The target is 2-keto-4-pentenoate hydratase from Actinophytocola, or possibly one domain of it.

Target sequence: MTAARFSPGALVEGPAAASIAFVLGSDVDGGTVWDVLAATRALCPVIVTGDRHVLGSPVPVPPVDLRLLGVVLERGGEVVATAAGAAQGHPAAAVAALGPLRAGEIVVTGPLASVGEVRSGDVLVASVGRLGSVEAAVV

Starting nanobody, numbered sequentially along the chain: QVQLVESGGGLVQAGDSLRLSCAASGRTDLLTHMGWFRQAPGKERERVASIKVADGSTDYADSVKGRFTISRDNAKRTLYLQMNTLKPEDTAVYYCAALNEYGILYWGQGTQVTVSS

In silico complex, binder last:
């Protein structure tokens, strides 16, 4: 799964995931981790269902290896999936692969910690080490 | 871990020169890239200049090309930015940044450069 531009929306039934969003503070023309990280204003934890994203609060990029961040998806207070930030390679490399990006754009990594089905009324929490968590209910 | 500390900023007149320094300490042996960035009030942070550690190749923003020079000392623990022919548009907080082999990006706390007309 590749990174995608942010597409806000209510969480829906079906597969769900926890991911990371990159909030860009400047343009990205190059295709390297250096280019993306230097341009990133903040990171967010993300809940993904379908093509819809719910973002947590933005956090400045921490000086850590993003591949090693713990990623946890909870449903109804129970852990249903875990992963590391490296589940699909370096997260910033995935962002760089989208090509040119502009200041103000938000890019979400491919799913990191996934579960096959959530249902209306489920409360999901995506947590990412150093970035905090985001909670939302499935409609 | 890498710590970066900028110095050399100040208030100068248009046309003046300044030299910024960035002292790097800690695990600096694994760095792959270093660079200078700047942010003016109300504007996005922009790249000023960068250098690749492996081959010393440099890259500059168009707005500073020919006026600014990035360099490292032979001990490879201090990064410099020589800024010549300064303009009021160069007024900003200047930040040192470094990336290591693990993709960890470190930033300094910044040094203010103010260029009056």
């Amino acid at each position: 799964m590749t990174a995608a531009r942010f597409s806000p929306g209510a969480l829906v039934e079906g597969p769900a995931a926890a991911s990371i969003a990159f909030v860009l503070g400047s343009d990205v023309d190059g295709g390297t981790v250096w280019d993306v990280l230097a341009a990133t204003r903040a990171l967010c934890p993300v809940i993904v269902t379908g093509d819809r994203h719910v973002l947590g609060s933005p956090v400045p990029v921490p000086p850590v290896d993003l591949r090693l961040l713990g990623v946890v998806l909870e449903r109804g207070g129970e852990v249903v999936a875990t992963a590391a930030g490296a589940a699909q390679g370096h997260p910033a490399a995935a962002v760089a692969a989208l090509g040119p990006l502009r200041a103000g754009e938000i890019v979400v990594t491919g799913p990191l910690a996934s579960v096959g089905e959530v249902r209306s009324g489920d409360v999901l929490v995506a947590s990412v080490g150093r970035l905090g968590s985001v909670e939302a209910a499935v409609v | 871990q890498v710590q970066l500390v900028e110095s050399g900023g100040g208030l100068v007149q248009a046309g003046d020169s300044l030299r910024l320094s960035c002292a790097a300490s800690g695990r600096t042996d694994l760095l792959t890239h270093m660079g200078w960035f700047r942010q003016a009030p109300g504007k996005e942070r922009e790249r000023v200049a960068s250098i690749k550690v492996a081959d010393g190749s440099t890259d500059y923003a168009d707005s500073v090309k020919g006026r600014f020079t990035i360099s490292r000392d032979n001990a490879k623990r201090t990064l410099y930015l020589q800024m010549n022919t300064l303009k009021p548009e160069d007024t900003a907080v200047y930040y040192c940044a470094a990336l290591n082999e693990y993709g960890i990006l470190y930033w300094g706390q910044g040094t203010q450069v103010t260029v009056s007309s």

All structures here are computed, and every change in binding reflects how a model judges the variant's interface, not a measurement.

The first variant is A98P, in the nanobody's CDR3, where the alanine only grazes the target's W34. The edit is predicted to impair binding severely, and the model cannot place the nanobody with confidence. Proline restricts the backbone and removes a hydrogen-bond donor, which may distort the base of the loop. The starting design remains the baseline.

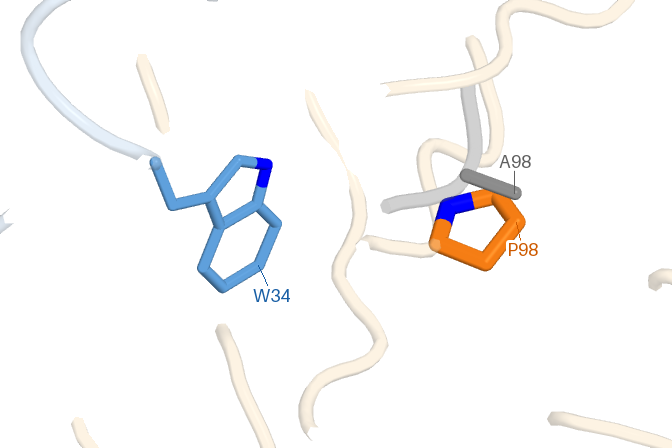
A98P is shown with the target's W34, with the old side chain gray, the new one orange and target residues blue. Throughout, dashed lines are the polar contacts of just the one model drawn; the text follows the consensus of the predictions, so the two can differ.

I104F changes a CDR3 isoleucine that lies against the target's loop residues P63, V64 and D65. Predicted affinity decreases sharply, and no reliable pose emerges. Both side chains are hydrophobic, so the ring's size or flat shape is the likely problem.

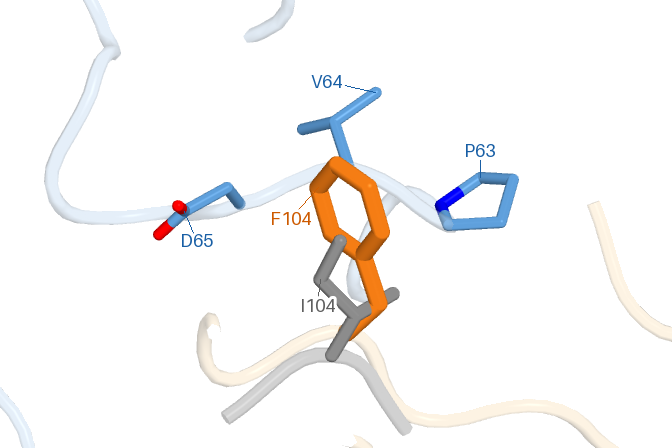
I104F is shown with the target's P63, V64 and D65.

A98V puts a branched side chain in place of the alanine at the edge of the target's W34. It ranks far worse than the baseline, with an uncertain binding mode. Since proline fares similarly, this position may have little room for more than a methyl group.

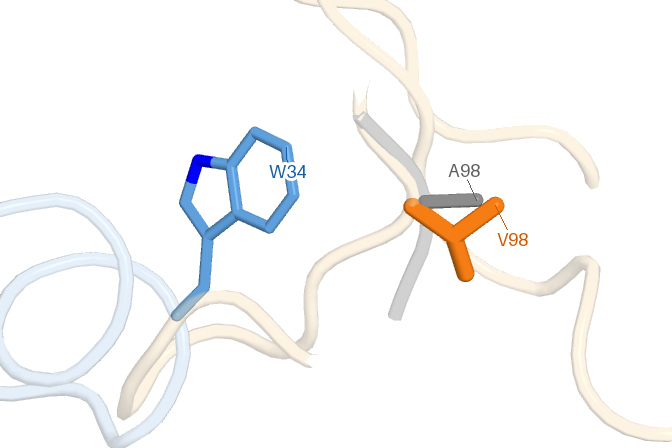
A98V, laid onto the earlier design's pose, appears beside the target's W34.

L105V shortens a CDR3 leucine that rests on the target's helical residues W34 and L37. The variant comes out far behind in the prediction and has no dependable pose. Valine probably lacks the reach to cover this hydrophobic patch.

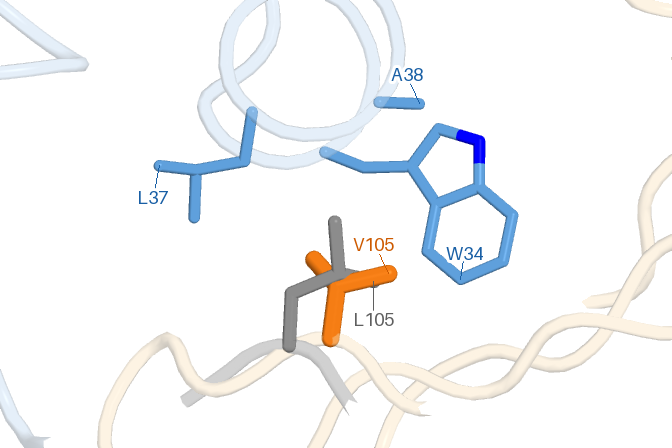
L105V is shown with the target's W34, L37 and A38.

Y106P replaces the CDR3 tyrosine that sits against the target's P63. This edit is predicted to impair binding and is dropped. The proline only brushes P63, although the nanobody's L99 gains a contact with the target's V33. That gain apparently does not make up for losing an aromatic ring, a good packing partner for the target's proline.

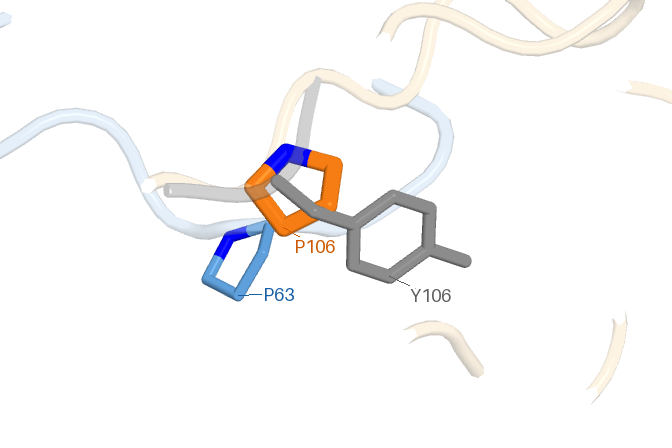
Y106P is shown with the target's P63.

A97S adds a hydroxyl to an alanine that touches the target's W34 from the start of CDR3. Predicted affinity decreases steeply, leaving the pose in doubt. A polar group may be costly to bury against the tryptophan without a hydrogen-bond partner.

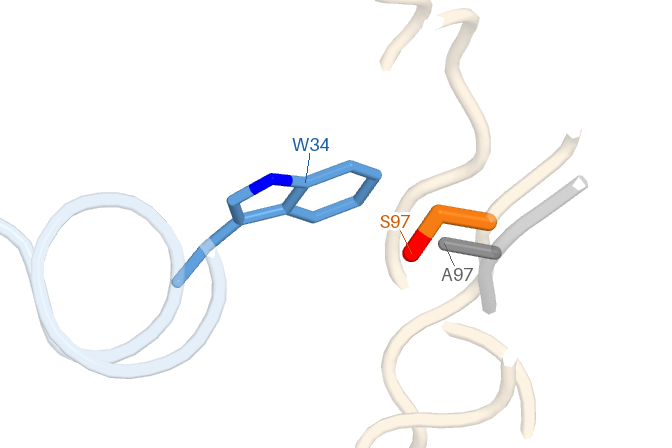
A97S is shown with the target's W34.

H33W enlarges a CDR1 histidine that also contacts the target's W34. The edit is predicted to be very damaging, and the model settles on no convincing complex. Two tryptophans can stack well, but there may be no space here for the second one.

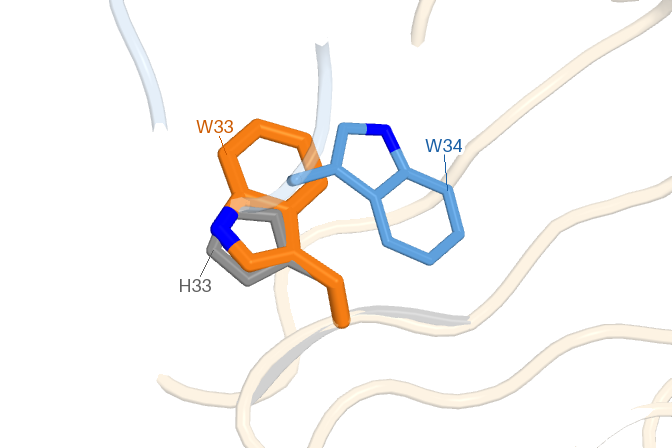
H33W, laid onto the earlier design's pose, appears beside the target's W34.

L105Y puts an aromatic ring with a hydroxyl where the leucine meets the target's W34 and L37. It ranks far worse, again without a trustworthy pose. Either the extra length or the polar tip could be at fault, and this variant alone cannot separate them.

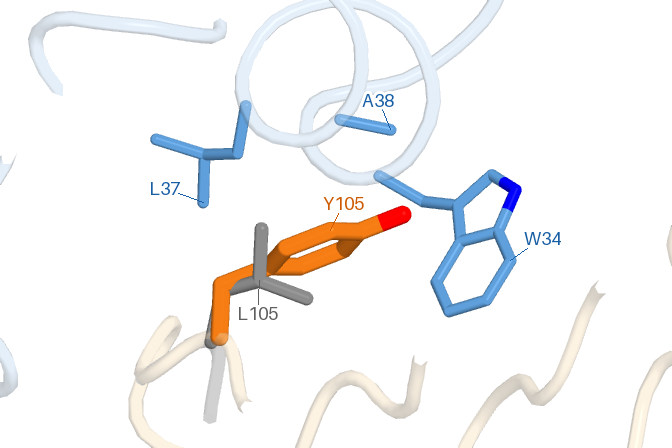
L105Y is shown with the target's W34, L37 and A38.

A97T swaps the alanine lying against the target's W34 for a branched, polar residue. The prediction puts it far behind, with no clear placement on the target. Serine and threonine both add bulk and a hydroxyl, suggesting a snug, nonpolar site. The baseline is still the starting design.

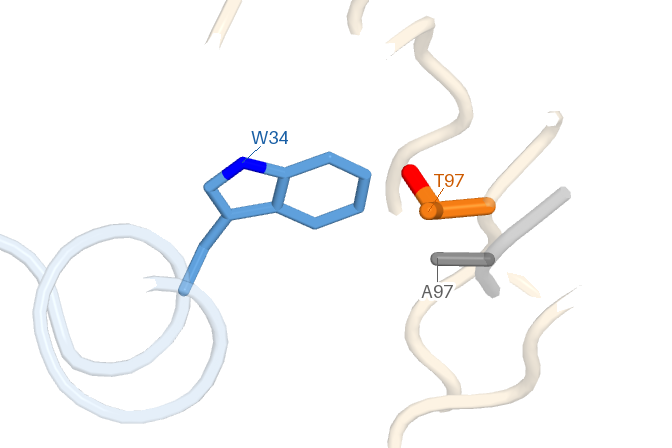
A97T is shown with the target's W34.

L105F replaces the leucine on the target's W34 and L37 with a plain aromatic ring. It is predicted to improve binding and becomes the new baseline. The phenylalanine keeps those contacts and extends to the target's A38, while the nanobody's L99 picks up the target's V33. Fuller coverage of the hydrophobic helix face is the likely benefit. Tyrosine differs only by its hydroxyl, which points to that group as the trouble in L105Y.

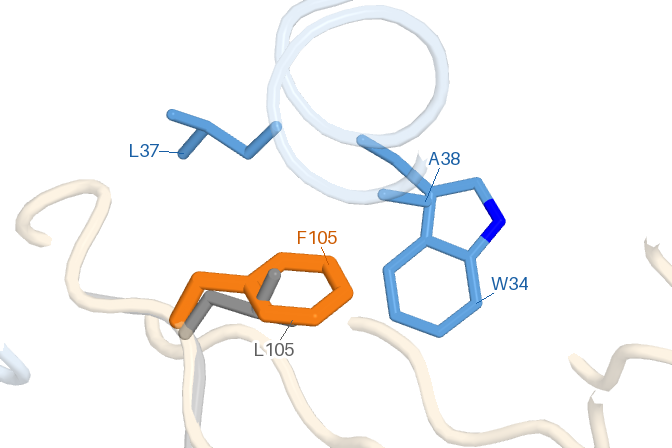
L105F is shown with the target's W34, L37 and A38.

Y106A, made on the L105F baseline, trims the tyrosine that contacts the target's P63 to a methyl group. Predicted affinity decreases greatly, and the alanine makes no lasting contact with the target. As with Y106P, the missing ring seems to leave P63 poorly covered.

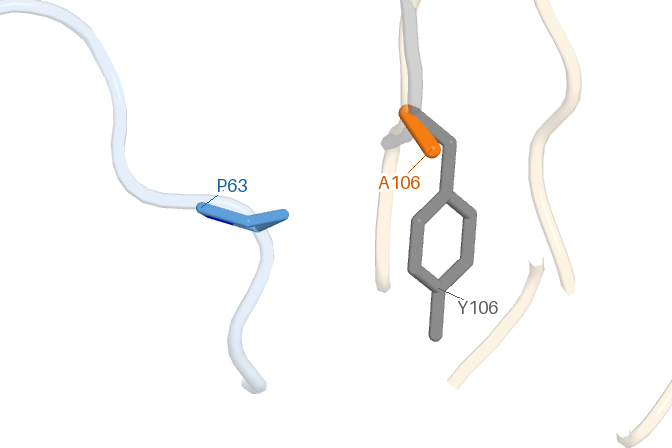
Y106A is shown with the target's P63.

I104F returns, now next to the nanobody's F105, again replacing the isoleucine on the target's P63, V64 and D65. The variant ranks far worse, and its pose is unresolved. The same result in both backgrounds suggests that a ring simply fits this site badly.

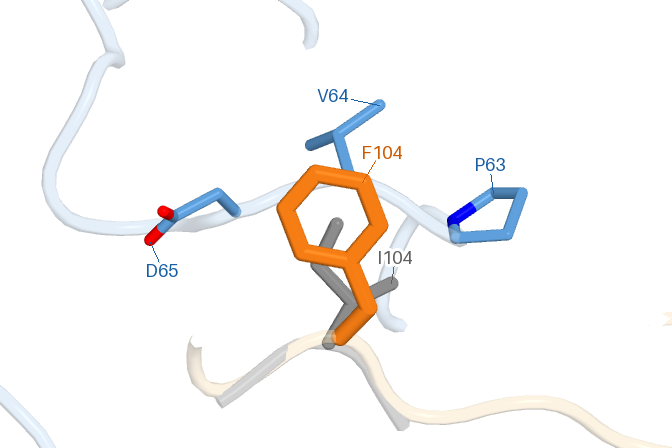
I104F on the L105F baseline is shown with the target's P63, V64 and D65.

I104N gives that contact with the target's P63, V64 and D65 a polar residue closer to isoleucine in size. It is predicted to impair binding heavily, and no credible complex forms in the model. An amide could in principle hydrogen-bond to D65, but hydrophobic packing against the proline and valine probably matters more.

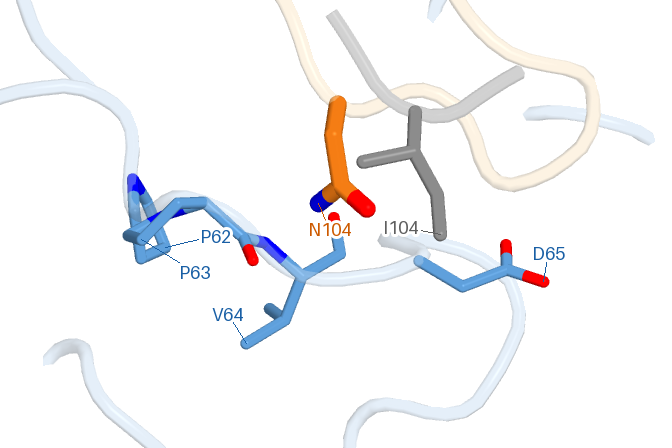
I104N is shown with the target's P62, P63, V64 and D65.

H33Q exchanges the CDR1 histidine on the target's W34 for a flexible amide. The variant comes out ahead in the prediction, making H33Q/L105F the baseline. Glutamine touches the same tryptophan, so the contacts do not explain the gain. A slimmer side chain may settle more easily here, which would also fit the result for H33W.

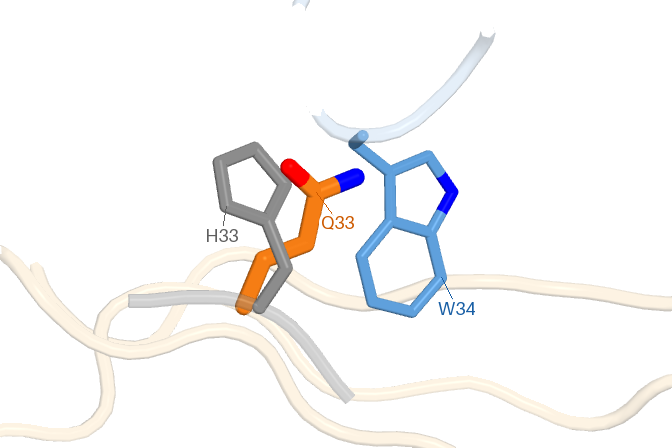
H33Q is shown with the target's W34.

M34Y alters the nanobody's CDR1 methionine, which makes only a glancing contact with the target's W34. The edit is predicted to be highly damaging. The tyrosine's contact is just as faint, so the interface offers no explanation. This position usually points into a nanobody's core, where a bulky ring could disturb the fold.

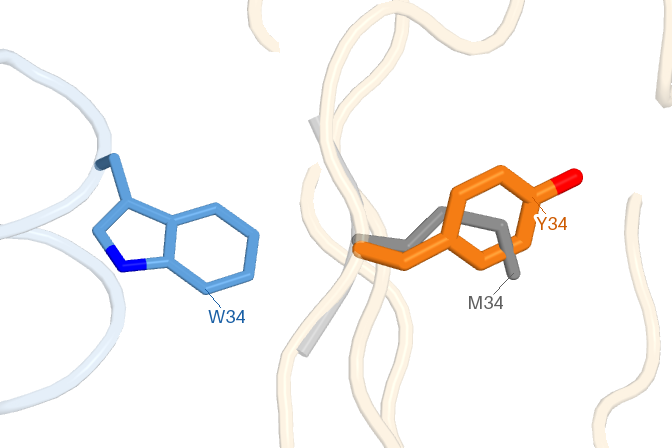
M34Y is shown with the target's W34.

G35I adds a side chain to a CDR1 glycine that lies just within reach of the target's W34. Predicted affinity decreases drastically, and the model loses confidence in the pose. The bare glycine may leave a hollow for the tryptophan that isoleucine would fill.

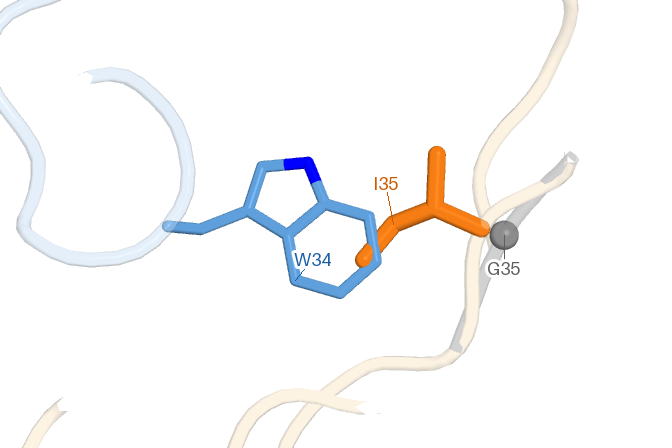
G35I, laid onto the earlier design's pose, appears beside the target's W34.

G103N adds a side chain to a CDR3 glycine that skims the target's L37 and H90. It is predicted to be advantageous, and H33Q/G103N/L105F becomes the baseline. The asparagine packs against the target's V33 and H90, apparently using space that glycine left empty. Asparagine also tolerates many of the backbone shapes that glycine adopts, which may preserve the loop.

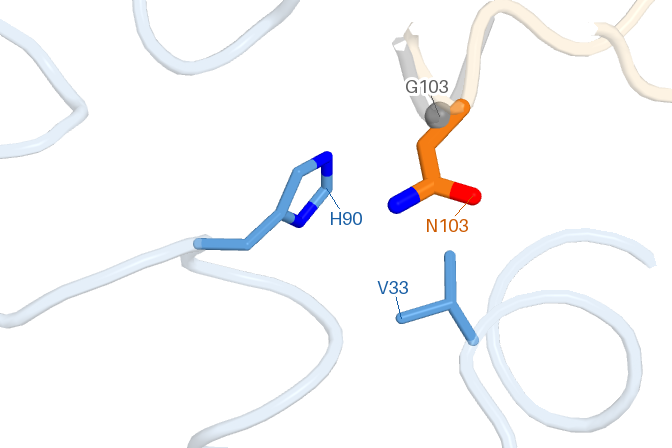
G103N is shown with the target's V33 and H90.

L99V shortens a CDR3 leucine that rests on the target's W34. The variant ranks worse and is not kept. Valine still contacts the tryptophan, so no lost partner accounts for the drop, though the shorter side chain may cover the ring less well.

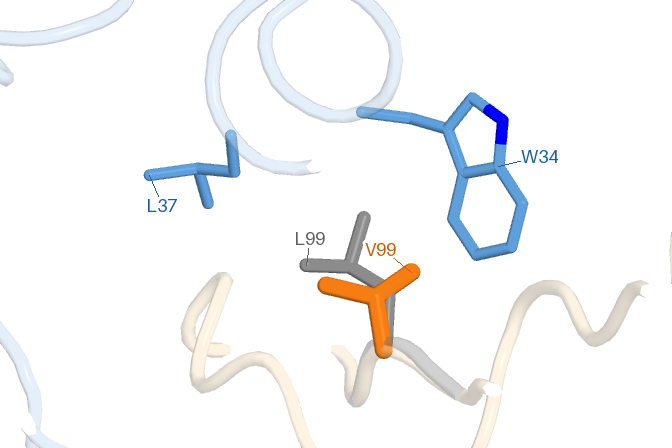
L99V is shown with the target's W34 and L37.

The best design overall is H33Q/G103N/L105F, which has a confidently modelled interface and is predicted to bind far better than the starting nanobody.

Final sequence: QVQLVESGGGLVQAGDSLRLSCAASGRTDLLTQMGWFRQAPGKERERVASIKVADGSTDYADSVKGRFTISRDNAKRTLYLQMNTLKPEDTAVYYCAALNEYNIFYWGQGTQVTVSS

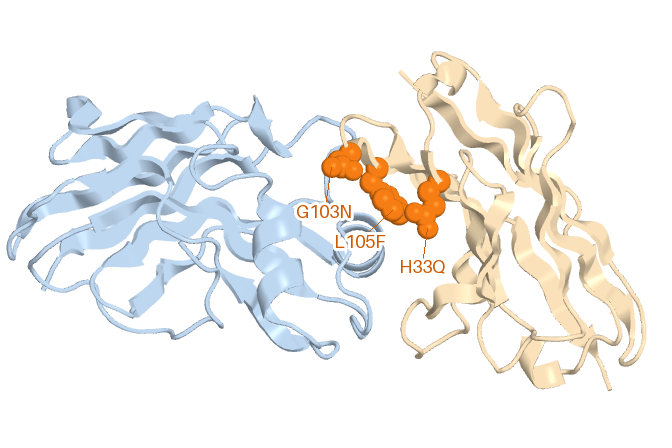
The final complex is shown with the target pale blue, the nanobody pale orange and the side chains that differ from the start as orange spheres.

The predictions favor a binder that fits closely around the target's W34, as this nanobody does with Q33, F37, S50, L99 and F105. On the nanobody, position 105 does best with a nonpolar aromatic ring, which also covers the target's L37 and A38. Position 99 prefers leucine to valine, and position 33 prefers glutamine to histidine or tryptophan. The framework residues F37 and W107 contact the target's A38, and E44 lies near the like-charged target residue D27, but these were not varied.

On the target's P63 to D65 loop, the predictions favor the branched, hydrophobic isoleucine at nanobody position 104 and the tyrosine ring at 106. An asparagine at nanobody position 103 adds contact with the target's V33 and H90.

The changes to avoid in the nanobody, according to the predictions, are enlarging M34, G35, A97 or A98, adding a hydroxyl at 97 or 105, placing a phenylalanine or asparagine at 104, and shrinking the side chains at 99, 105 or 106.